A site built mostly from loops poses an awkward chemical problem: exposed nonpolar side chains lie among charged residues and backbone groups, and a binder must compensate for any hydrogen bonds to water that it displaces. Here the site belongs to sheep antileukoproteinase, and the candidates are variants of a 77-residue helical minibinder. All structures and binding outcomes below are computed predictions, not measurements.

Target sequence: AENEALKAGACPPRKSAQCFGNEKPRCSSDWQCPHKKKCCLDTCGTECLDPVNITNPVKKKPGTCPVIHGQCLMLKPLNHCETDDQCIGALKCCKAMCGKVCLSPVKA

Starting binder: SDLMEAREYLIRRVGDPELAYRFEEALISNESPEEFASIIRELARKGNMSPEEILEIFRDYLLPEGIEFFREALRAN

Each round mutates the best design so far, called the incumbent. Target residues are labelled as such; all others belong to the binder.

## Round 1: E8N and D60F

The starting binder cannot be placed reliably, so E8 in helix 1 and loop residue D60 have no assignable contacts. How is binding expected to change with E8N and D60F?

Result: Likely comparable, and equally poor. Placement remains uncertain, and the start stays the incumbent.

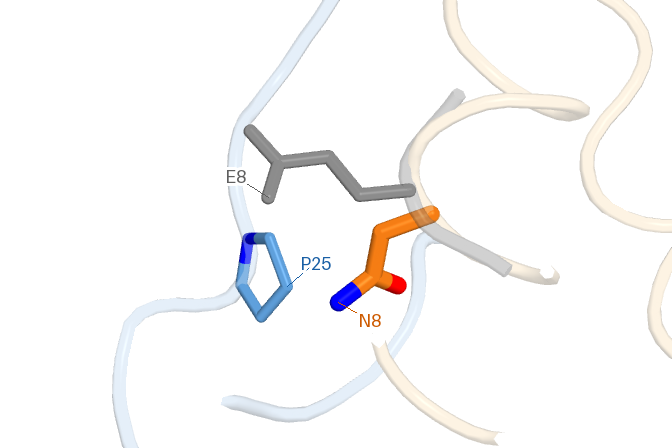
E8N near target P25, with the old binder overlaid on the new pose, the old side chain gray, the new one orange and target residues blue. Each close-up shows one of several predicted models, with close polar atoms joined by dashes; only those that persist from model to model count as bonds in the text.

## Round 2: S29L

S29, in helix 2, likewise has no assignable partner. Is S29L likely to reinforce the interaction?

Result: Yes, likely greatly reinforced, and S29L is carried forward. L29 nestles against target I68, V101 and L103. Replacing a small hydroxyl-bearing side chain with leucine probably anchors the helix by burying this nonpolar patch.

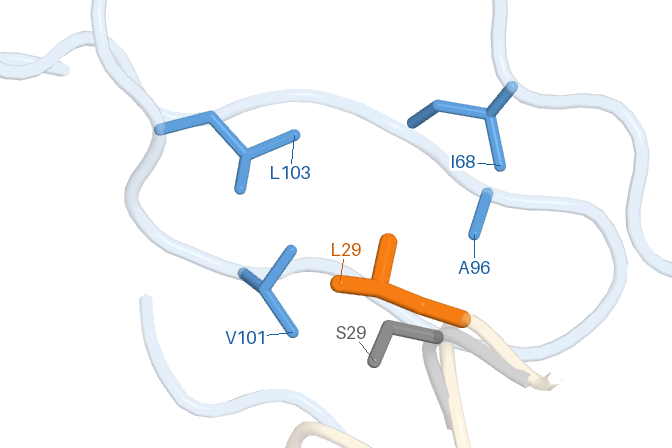
S29L with target I68, A96, V101 and L103.

## Round 3: F70L

F70, in helix 5, makes no consistent target contact. What does F70L do to the strength of the complex?

Result: It is predicted to weaken it and is dropped. L70 also lacks a steady partner, but the binder shifts, gaining a salt bridge from D2 to target K76 while L29 leaves target I68. Phenylalanine may support the binder's own fold.

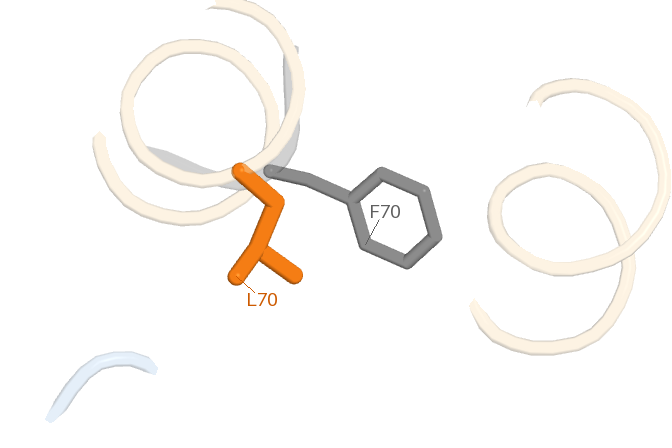
F70L, with the old binder overlaid on the new pose and no target residue close enough to draw.

## Round 4: L3F and N30G

L3, in helix 1, touches target L78. Loop residue N30 meets target G70 and L73 and hydrogen-bonds to the backbone of target Q71. Do L3F and N30G make binding tighter or looser?

Result: Tighter, by prediction, and both are kept. F3 still touches target L78, G30 bonds backbone to backbone with target Q71, and I28 reaches target K100. The ring may cover more surface, or glycine may ease the turn; their contributions cannot be separated.

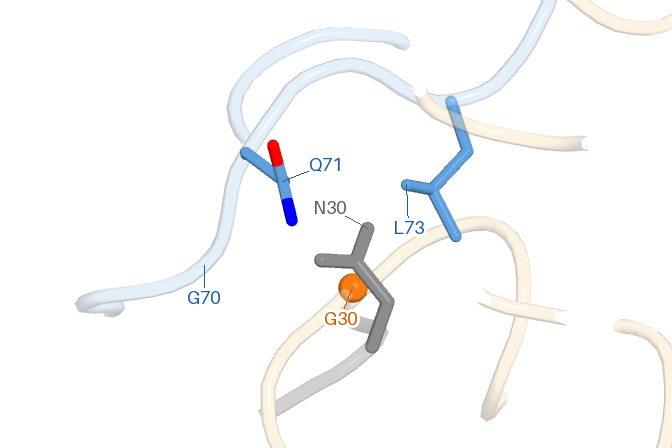
N30G with target G70, Q71 and L73.

## Round 5: E8R and F69M

E8 has no steady target partner, while F69 in helix 5 rests on target L73. What binding outcome is expected from E8R with F69M?

Result: Likely comparable, so the incumbent stays. R8 touches target P25 and hydrogen-bonds to target S28 and the backbone of target C27, while M69 retains target L73. The added contacts bring no net gain.

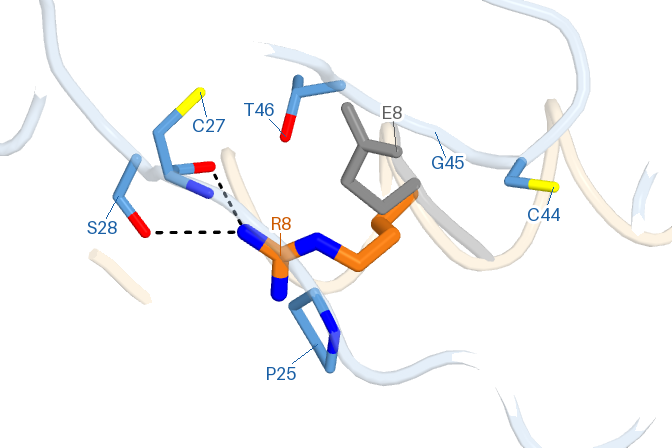
E8R near target P25, C27 and S28, with the old binder overlaid on the new pose.

## Round 6: F69M and F70L

Of these neighbouring phenylalanines, only F69 consistently meets the target, at its L73. Are F69M and F70L likely to reinforce the interaction?

Result: No, likely severely undermined. L70 reaches target L73, but M69 only grazes it, and the binder shifts, parting L29 from target I68. As in round 3, lost aromatic packing may disturb the fold.

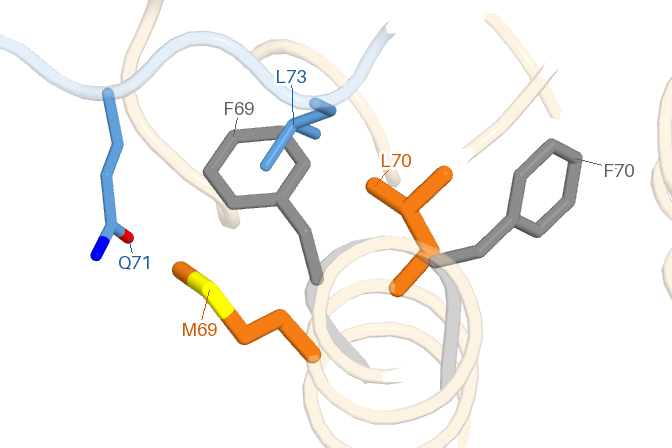
F69M and F70L near target Q71 and L73, with the old binder overlaid on the new pose.

## Round 7: E25M and F69M

E25, in helix 2, lies against target V101, and F69 against target L73. What do E25M and F69M do to the strength of the complex?

Result: They are predicted to weaken it. Both methionines keep those partners, but I28 loses target K100, and R7 approaches target R26. Repulsion between the arginines may contribute.

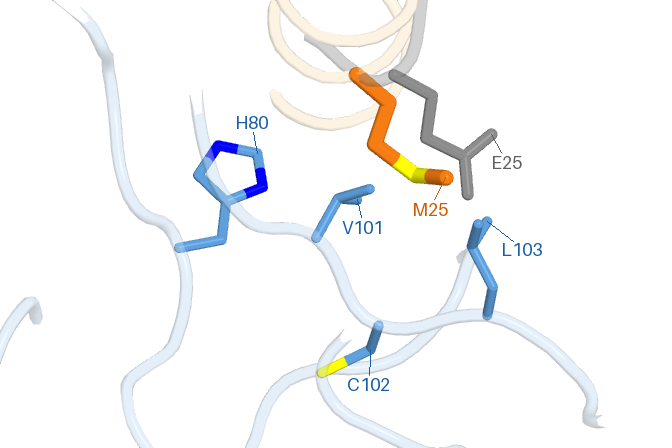
E25M with target H80, V101, C102 and L103.

## Round 8: F3L and R7F

In helix 1, F3 contacts target L78 and R7 skims target D42. Does the variant with F3L and R7F bind more tightly or more loosely?

Result: Far more loosely, as modelled. L3 and F7 both touch target L78, while L29 loses target V101 and I28 loses target K100. Rearranged packing by helix 1 may come at the expense of helix 2.

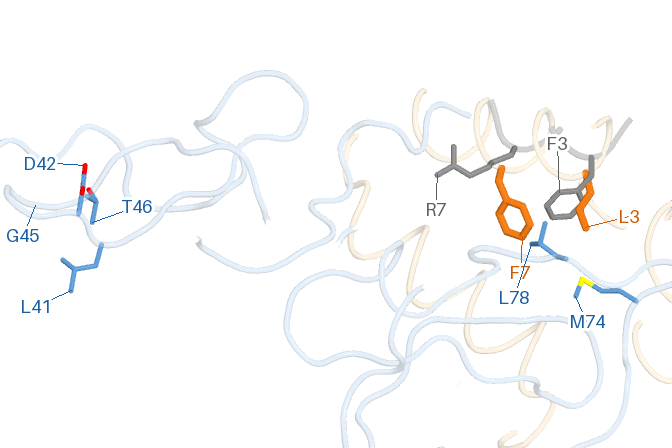
F3L and R7F with target L41, D42, M74 and L78.

## Round 9: L27V and L29V

In helix 2, L27 touches target M74, and L29 covers target I68, V101 and L103. How is binding expected to respond to L27V and L29V?

Result: Likely greatly impaired, with no reliable placement left. Valine is shorter and less suited to helices than leucine, so reach or helix stability may suffer at either position.

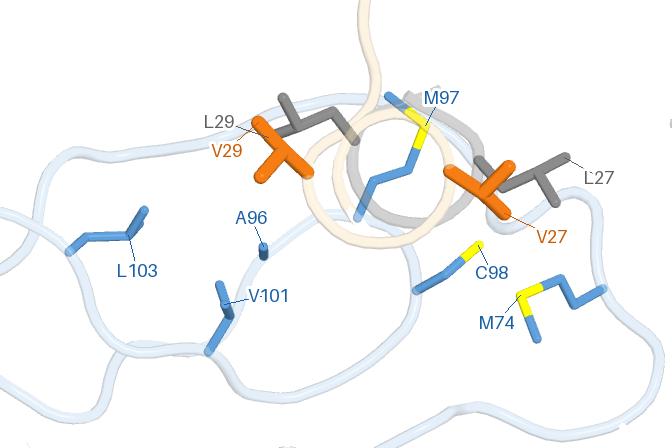
L27V and L29V near target M74, V101 and L103, with the old binder overlaid on the new pose.

## Round 10: R7V and Y61I

R7 brushes target D42, and loop residue Y61 shares a backbone hydrogen bond with target L75. Are R7V and Y61I likely to reinforce the interaction?

Result: No, likely greatly undermined. I61 keeps that bond and touches target M74, while V7 has no steady partner. The binder moves and E24 loses target L78 and H80, which may account for the decline.

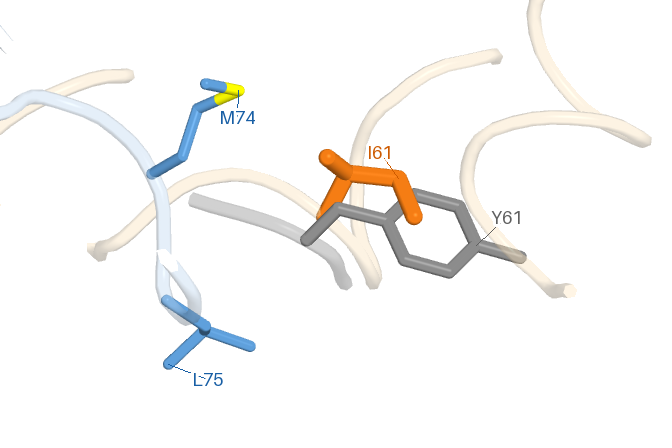
Y61I near target M74 and L75, with the old binder overlaid on the new pose.

## Round 11: E25M and F36I

E25 contacts target V101, while F36 in helix 3 has no consistent target contact. What do E25M and F36I do to the strength of the complex?

Result: They are predicted to strengthen it slightly, and both are kept. M25 stays on target V101, and I36 remains without a partner. I28 gains backbone hydrogen bonds with target M97 and C98, although L29 loses target V101. Methionine plausibly suits this nonpolar spot, but round 7 suggests that the accompanying mutation matters.

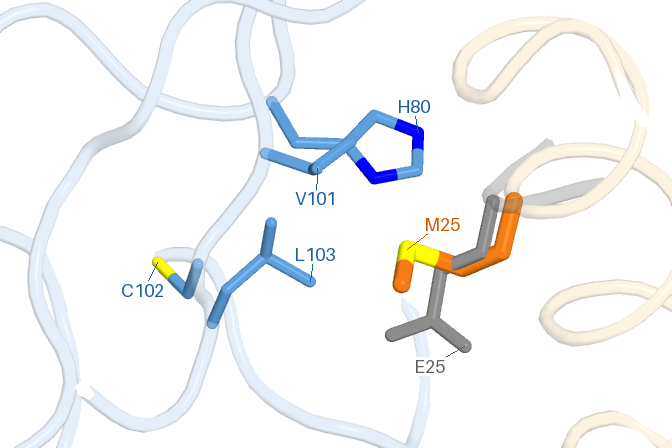
E25M beside target H80, V101, C102 and L103.

## Round 12: L27F and G30R

L27 leans on target M74, and G30 bonds to the backbone of target Q71. Do L27F and G30R tighten or loosen binding?

Result: They loosen predicted binding greatly, and the binder can no longer be placed with confidence. Either larger side chain could crowd this closely fitted segment.

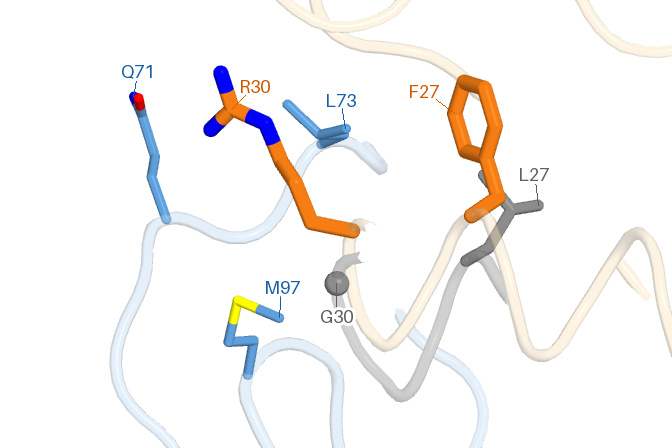
L27F and G30R near target Q71, L73 and M97, with the old binder overlaid on the new pose.

## Round 13: I11Q and Y21L

I11, in helix 1, lacks a steady target partner, and Y21, in helix 2, rests against target H80. What outcome is expected from I11Q with Y21L?

Result: Binding is likely slightly improved, and both are kept. Q11 makes no consistent contact, L21 meets target L41 and T43, and I28 regains target K100. Leucine may fit that partly nonpolar surface well, though neither mutation is tested alone.

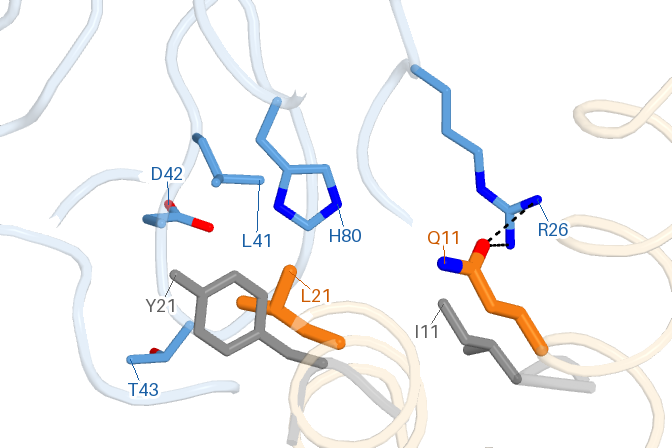
I11Q and Y21L with target R26, L41, T43 and H80.

## Round 14: I28M and P33N

I28, in helix 2, sits among target L78, H80 and C98 through V101, while P33 in helix 3 grazes target L73. Are I28M and P33N likely to reinforce the interaction?

Result: No, likely severely undermined. M28 keeps the backbone bonds and reaches target M74 but loses target L78, G99 and K100 as the binder shifts. N33 still only grazes target L73. Isoleucine's branched shape or proline's rigidity may be needed.

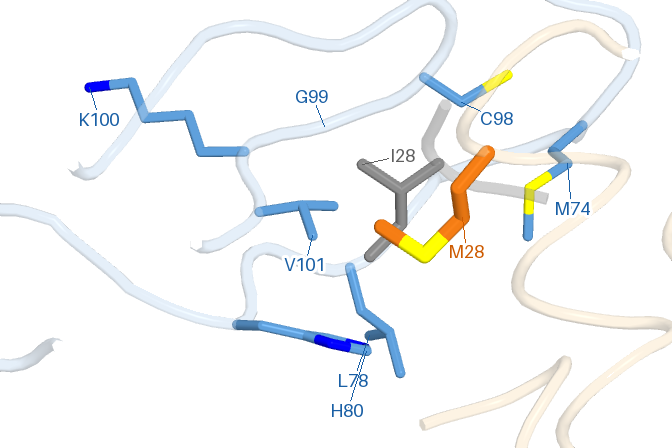
I28M with target M74, L78, H80, C98 and V101.

## Round 15: F3W and P17W

F3 touches target M74 and L78, and P17 in helix 2 skims target C44. What do F3W and P17W do to the strength of the complex?

Result: They are predicted to weaken it greatly. W3 retains only target M74, W17 meets target Q32, and E24 and M25 lose contacts. The bulky rings may push the binder into a poorer orientation.

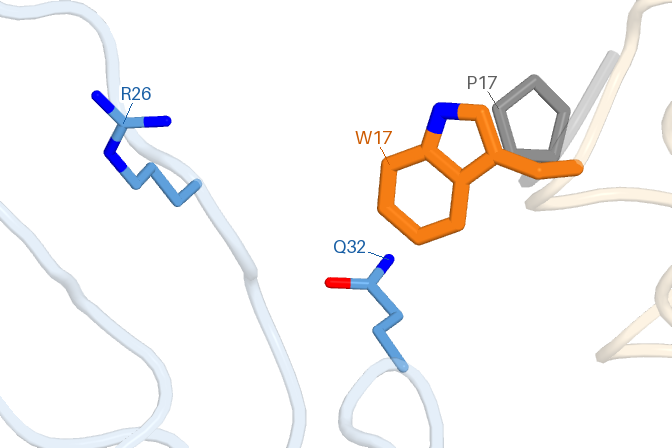
P17W near target R26 and Q32, with the old binder overlaid on the new pose.

## What the predictions favor

The best design is that of round 13, carrying L3F, I11Q, Y21L, E25M, S29L, N30G and F36I. Its predicted binding is far better than the start's, and its interface is modelled with moderate confidence.

Final binder: SDFMEAREYLQRRVGDPELALRFEMALILGESPEEIASIIRELARKGNMSPEEILEIFRDYLLPEGIEFFREALRAN

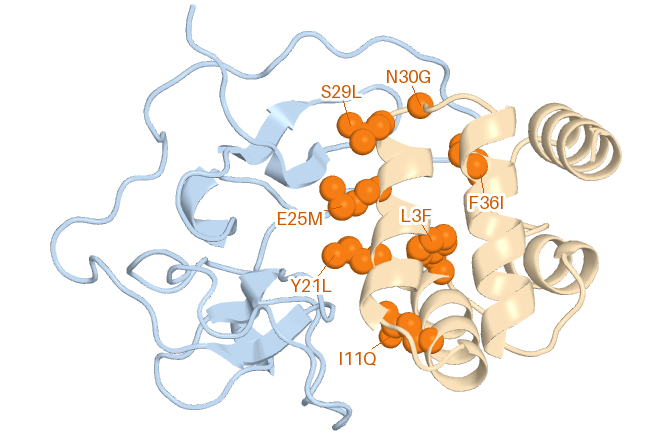
The final complex, with the target pale blue, the binder pale orange and side chains that differ from the start as orange spheres.

The predictions favor a largely nonpolar helix 2. The clearest case is leucine at 29, against target I68, V101 and L103. Beside it, I28 fits among target L78, H80 and V101, L27 meets target M74, M25 meets target V101, and L21 reaches target L41 and T43. E24 adds a hydrogen bond to target H80.

Backbone hydrogen bonds join I28 to target M97 and C98, G30 to target Q71, Y61 to target L75, and L63 to target L73. Phenylalanines complete the interface, with F3 on target M74 and L78, and F69 and F70 on target L73.

The predictions disfavor leucine at 70 and, on the evidence of paired mutations only, valines at 27 and 29, extra bulk at 27 and 30, methionine at 28, and tryptophans at 3 and 17. They favor preserving the fit of helix 2 over adding contacts at the periphery.